# Nanobody design against a cyclic nucleotide-binding domain-containing protein from Anaerostipes hadrus

Target sequence: MEGFENINISEHCKQRYVERMKDITDRQELRRYIVLYEQDIIQNIRKMLQFGEIIYTGKNFEAKDNKIIHIILNGAWLVFVGKDSQTAITMYKIDLGLDEDFNKDYIQKFLEKLKGIDQEYQEQEEDIRNSVLEMDQEMEECDEKIEEHQKLIRDYENRKAGIKESKRSLDVYLNEIDLKRRDIISRLICKKAM

Starting nanobody, numbered sequentially along the chain: QVQLQESGGGSVQAGGSLTLSCAASGYIENIEVMGWFRQAPGKENEGVAAIFIFFNAPTYADSVKGRFTISRDNAKDTVYLRMNSLKPEDTAIYYCASATRGEDPDGYPTYWGQGTQVTVSS

All structures here were computed, and every statement about binding rests on prediction rather than measurement.

## Round 1: F52H and T59K

In the binder's CDR2, F52 lay against target D105, Y106 and K109, while T59 touched target F102 and hydrogen-bonded to D105. Predicted binding was weaker with the pair. No reliable pose emerged; a smaller ring or the loss of the threonine hydroxyl may have been responsible.

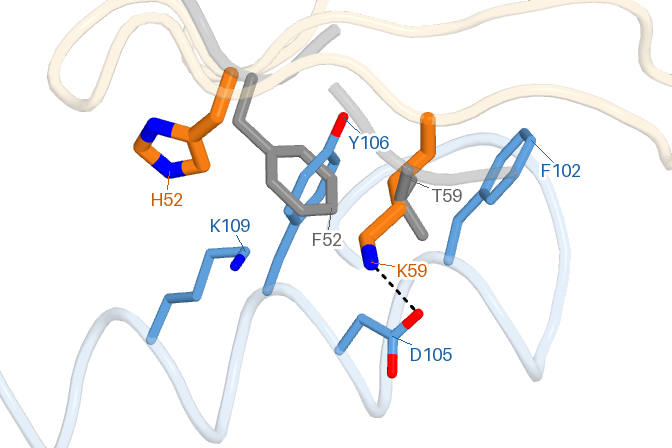
F52H and T59K near target F102, D105, Y106 and K109, with old side chains gray, new ones orange and target residues blue. Only one of the repeated predictions is pictured each time, with dashes for its possible hydrogen bonds; some don't hold up in repeat predictions, and the text doesn't count them.

## Round 2: V33F and F55Q

Binder V33, in CDR1, rested on target L96 and L98, and CDR2's F55 met target K109, F110 and K113. The variant came out behind in the prediction. Its placement was uncertain, but phenylalanine may have crowded the leucines, or glutamine suited the nonpolar patch poorly.

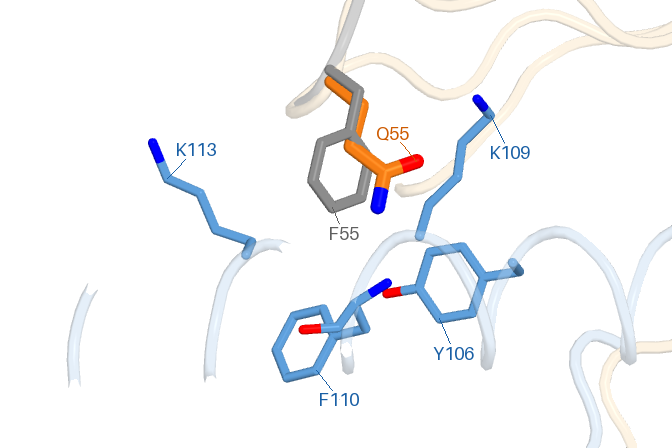
F55Q, overlaid on the parent's pose, with target Y106, K109, F110 and K113.

## Round 3: N56D

The binder's N56, in CDR2, had no lasting contact with the target. The substitution was predicted to be tolerated, with little change, and was not kept. Aspartate also stayed clear of the target, although hydrogen bonds from binder G47 to target D99 and binder Y108 to target Y106 disappeared.

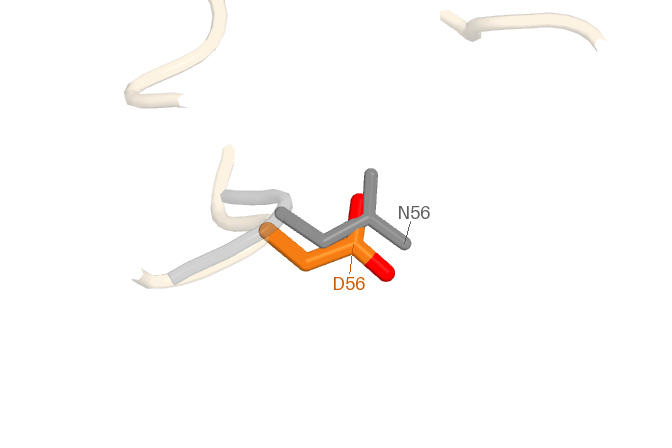
N56D, with no target residue near enough to draw.

## Round 4: E32Q and F54L

Binder E32, in CDR1, grazed target Y106, and CDR2's F54 leaned on target K113. Predicted affinity decreased. With no dependable pose, neither the lost charge nor the lost ring could be singled out.

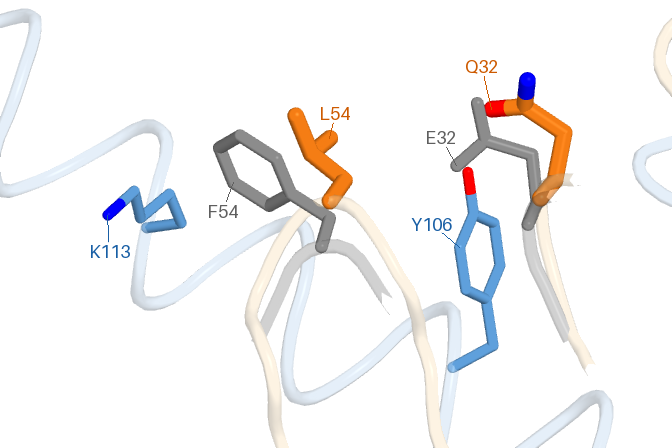
E32Q and F54L beside target Y106 and K113.

## Round 5: F54Y and D104H

Binder F54 touched only K113 on the target, and CDR3's D104 made no consistent contact. The modelled interface improved, and this variant became the parent. Y54 reached target F110 as well as K113, while H104 met target Y92. Either new aromatic contact could have helped.

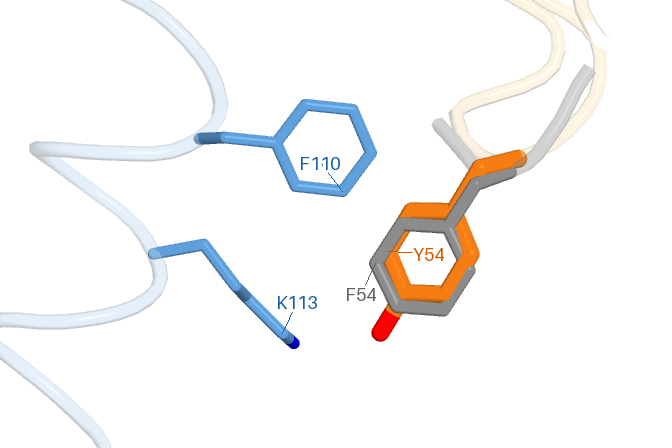
F54Y with target F110 and K113.

## Round 6: A50P and A57Q

These binder alanines, both in CDR2, sat against target F102 and K109, respectively. The pair was predicted to be damaging. No trustworthy pose was found; proline may have distorted the strand, or glutamine lacked room.

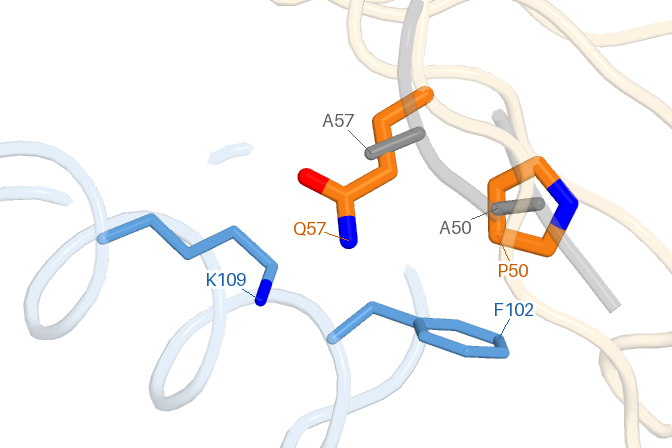
A50P and A57Q next to target F102 and K109.

## Round 7: F55L

The ring of binder F55 contacted target K109, F110 and K113. Predicted affinity was essentially unchanged, so the parent stayed. Leucine kept all three partners and added target Y106, in a shifted pose that gained and lost contacts elsewhere. An aliphatic side chain apparently served this patch as well as a ring.

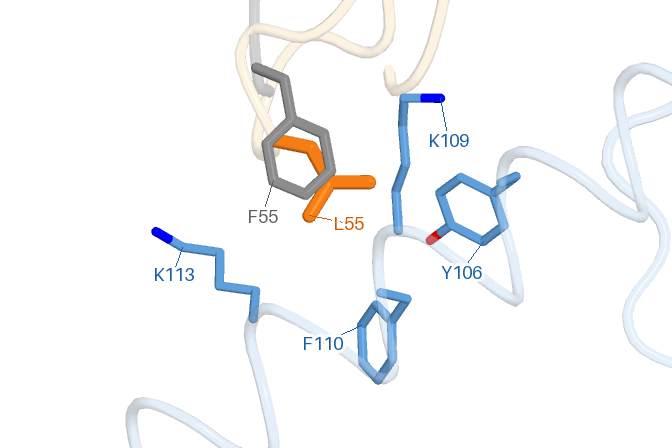
F55L among target Y106, K109, F110 and K113.

## Round 8: A50L and G107A

Binder A50 abutted target F102, and G107, in CDR3, just brushed target D95. The modelled interface deteriorated sharply, leaving no credible pose. Both substitutions added bulk. Together with round 6, this suggested little room at position 50, though neither round isolated it.

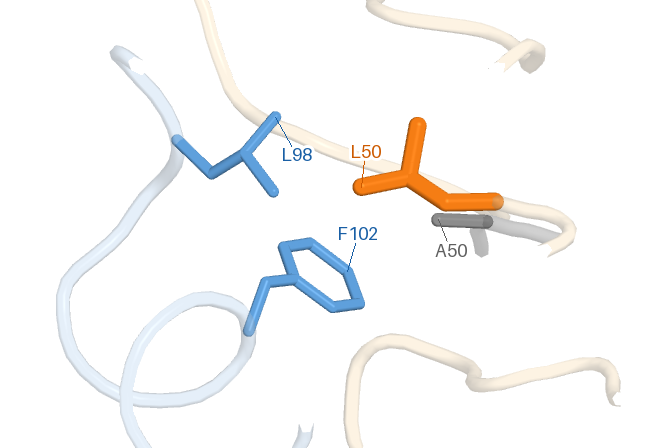
A50L near target L98 and F102.

## Round 9: E32R and Y54L

The binder's E32 skimmed target Y106 and F110, while Y54 lay on F110 and K113. Predicted binding was much weaker. The pose was unresolved, but arginine may have been unwelcome near a lysine-bearing helix, and leucine again removed the ring at 54.

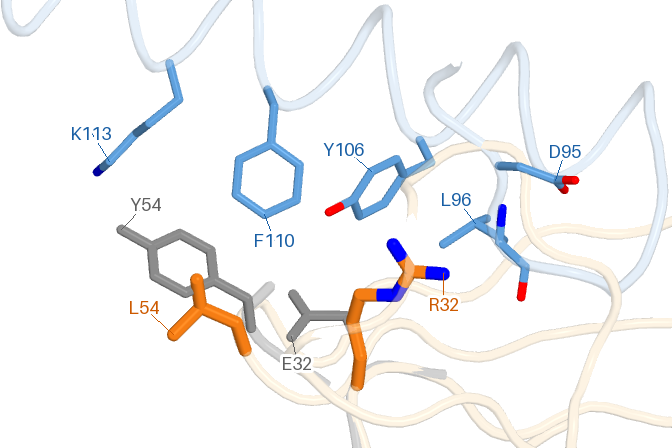
E32R and Y54L, overlaid on the parent's pose, with target D95, L96, Y106, F110 and K113.

## Round 10: G102L and P109Q

Neither binder G102 nor P109, both in CDR3, held a persistent target contact. The pair came out ahead in the prediction and was carried forward. The new residues also stayed off the target, and only binder T59 gained packing, against target D105. The contacts offered little explanation.

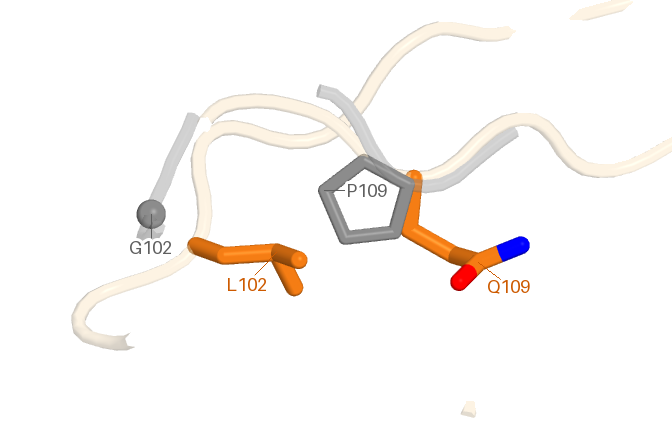
G102L and P109Q, with no target residue close enough to show.

## Round 11: Y108F

Binder Y108, in CDR3, nestled against target D95, L96 and Y106, and hydrogen-bonded to Y106. Predicted affinity increased, giving a new parent. Phenylalanine kept all three neighbors without the hydrogen bond, suggesting that the ring mattered and the hydroxyl did not repay the cost of shedding water.

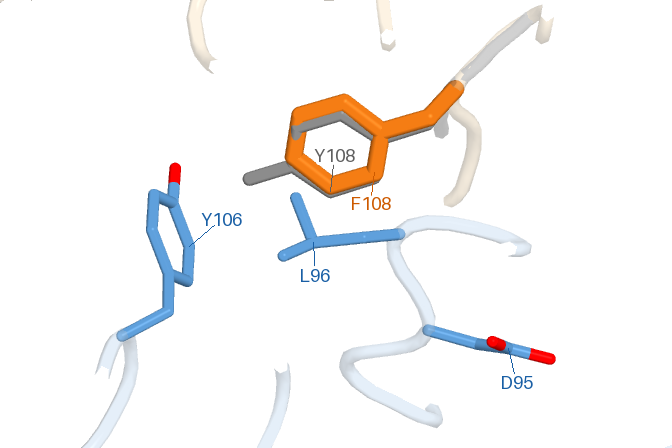
Y108F against target D95, L96 and Y106.

## Round 12: Y54F and F108L

Here binder Y54 touched target F110, and F108 covered target D95, L96 and Y106. The variant fell behind in the prediction. F54 retained its contact, but L108 reached only L96, and a salt bridge from binder D106 to target R20 vanished. Reduced coverage at 108 was a plausible cause, though the lost hydroxyl at 54 may have contributed.

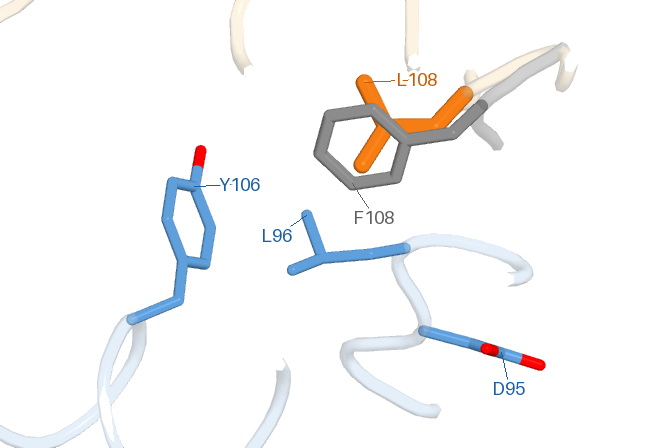
F108L with target D95, L96 and Y106.

## Round 13: F55L and D106P

Binder F55 lay along target K109, F110 and K113, while CDR3's D106 formed the salt bridge with target R20. The combination was predicted to be advantageous and became the parent. L55 kept K109 and F110, binder Y54 picked up K113, and P106 gave up R20, only grazing target Y92. Because F55L alone had been neutral in an earlier parent, proline may have helped, perhaps by stiffening the loop.

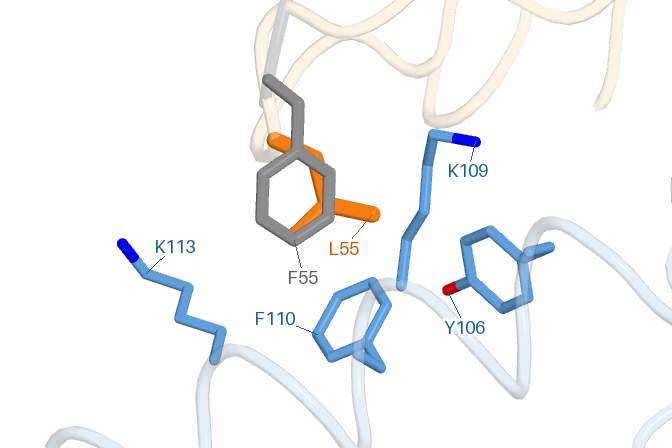
F55L beside target Y106, K109, F110 and K113.

## Round 14: Y54Q and T110V

The binder's Y54 spanned target F110 and K113, and its T110, in CDR3, sat on target G97 and L98. Predicted binding weakened. V110 preserved both contacts, whereas Q54 scarcely reached its partners, making the lost ring the likelier cause.

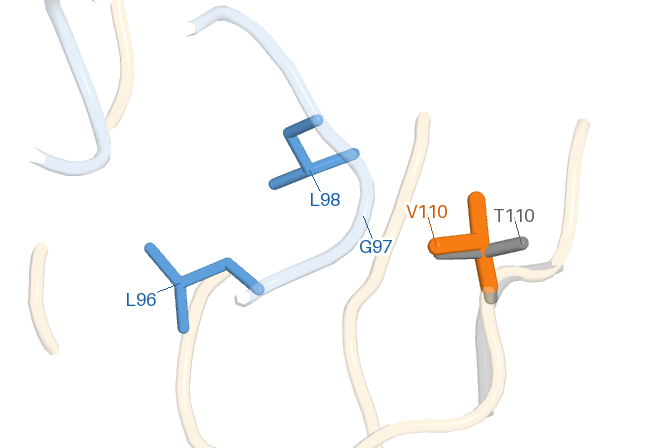
T110V near target L96, G97 and L98.

## Round 15: Y54V

Binder Y54, still resting on target F110 and K113, was changed alone. The modelled interface deteriorated. Valine touched F110 but lost K113, so a short nonpolar side chain seemed unable to replace the ring's reach.

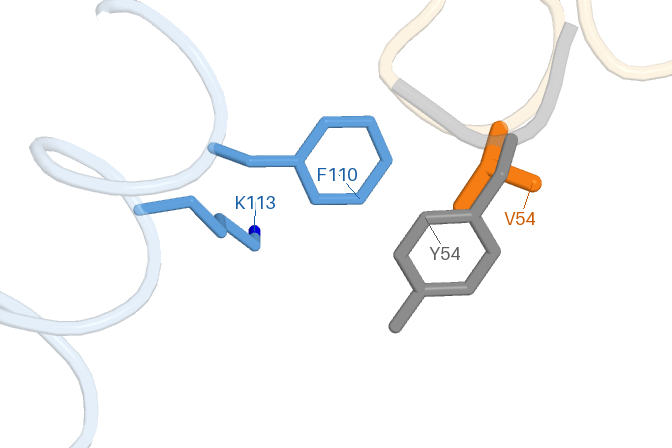
Y54V with target F110 and K113.

## Round 16: L55P and F108W

Binder L55 contacted target K109 and F110, and F108 contacted target D95 and L96. Predicted affinity decreased steeply. P55 traded F110 for K113; W108 kept its partners, but binder E32 lost target Y106 and binder T110 lost target G97. Proline may have bent CDR2, or the larger indole displaced its neighbors.

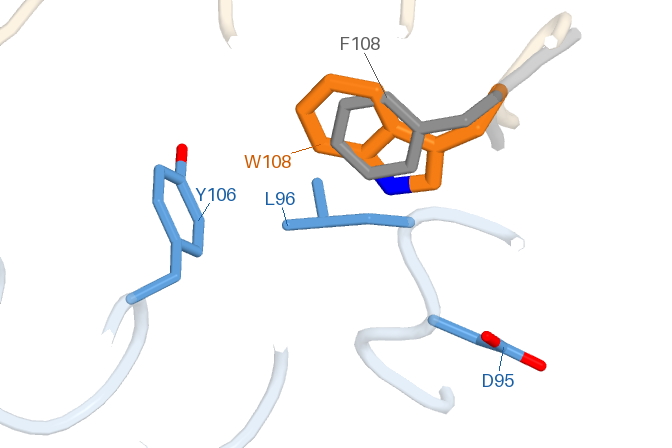
F108W by target D95, L96 and Y106.

## Round 17: E32L and V33Y

Binder E32 now hydrogen-bonded to target Y106 and lay against it, while V33 rested on target L96 and L98. The pair was predicted to be severely damaging. L32 lost Y106 and only brushed L96. Y33 kept both leucines and hydrogen-bonded to the L96 backbone, but binder F37 lost target D99 and F102, and binder F52 lost target D105. The bulky tyrosine may have pried the surfaces apart, compounding the loss of glutamate's hydrogen bond.

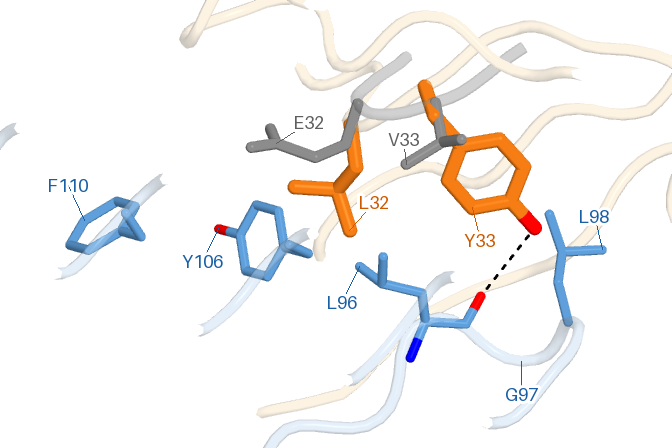
E32L and V33Y with target L96, G97, L98, Y106 and F110.

## The final design

The best design was the parent from round 13, carrying F54Y, F55L, G102L, D104H, D106P, Y108F and P109Q. Its predicted binding was far stronger than that of the starting nanobody, and its interface was modelled with moderate confidence.

Final sequence: QVQLQESGGGSVQAGGSLTLSCAASGYIENIEVMGWFRQAPGKENEGVAAIFIYLNAPTYADSVKGRFTISRDNAKDTVYLRMNSLKPEDTAIYYCASATRLEHPPGFQTYWGQGTQVTVSS

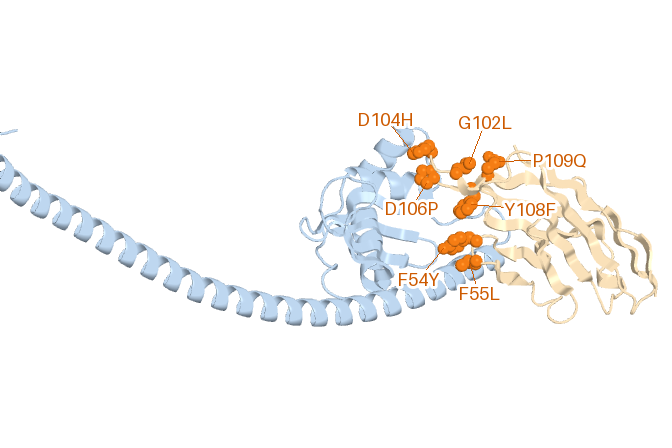
The final complex, with the target pale blue, the binder pale orange and side chains that differ from the start as orange spheres.

## What this target wants from a binder

The predictions favored largely nonpolar coverage of the target's D95–D99 loop and the helix face from F102 to K113. On the loop, binder V33, F37, F108 and T110 supplied the packing, and the backbone of G47 hydrogen-bonded to target D99. At binder position 108, phenylalanine beat tyrosine directly, while variants with leucine or tryptophan fell behind.

Along the helix, the predictions favored an aromatic ring at binder position 54, long enough to reach target F110 and K113, and either leucine or phenylalanine at 55. Binder F52, A50 and A57 completed this face, with hydrogen bonds from T59 to target D105 and E32 to target Y106. CDR3 substitutions with little target contact also accompanied predicted gains, whereas the salt bridge to target R20 appeared dispensable.

The predictions argued against losing the ring at binder position 54. More tentatively, since these were tested only in pairs, they disfavored enlarging 33, 50 or 57, replacing E32, F52 or T59, and placing glutamine or proline at 55.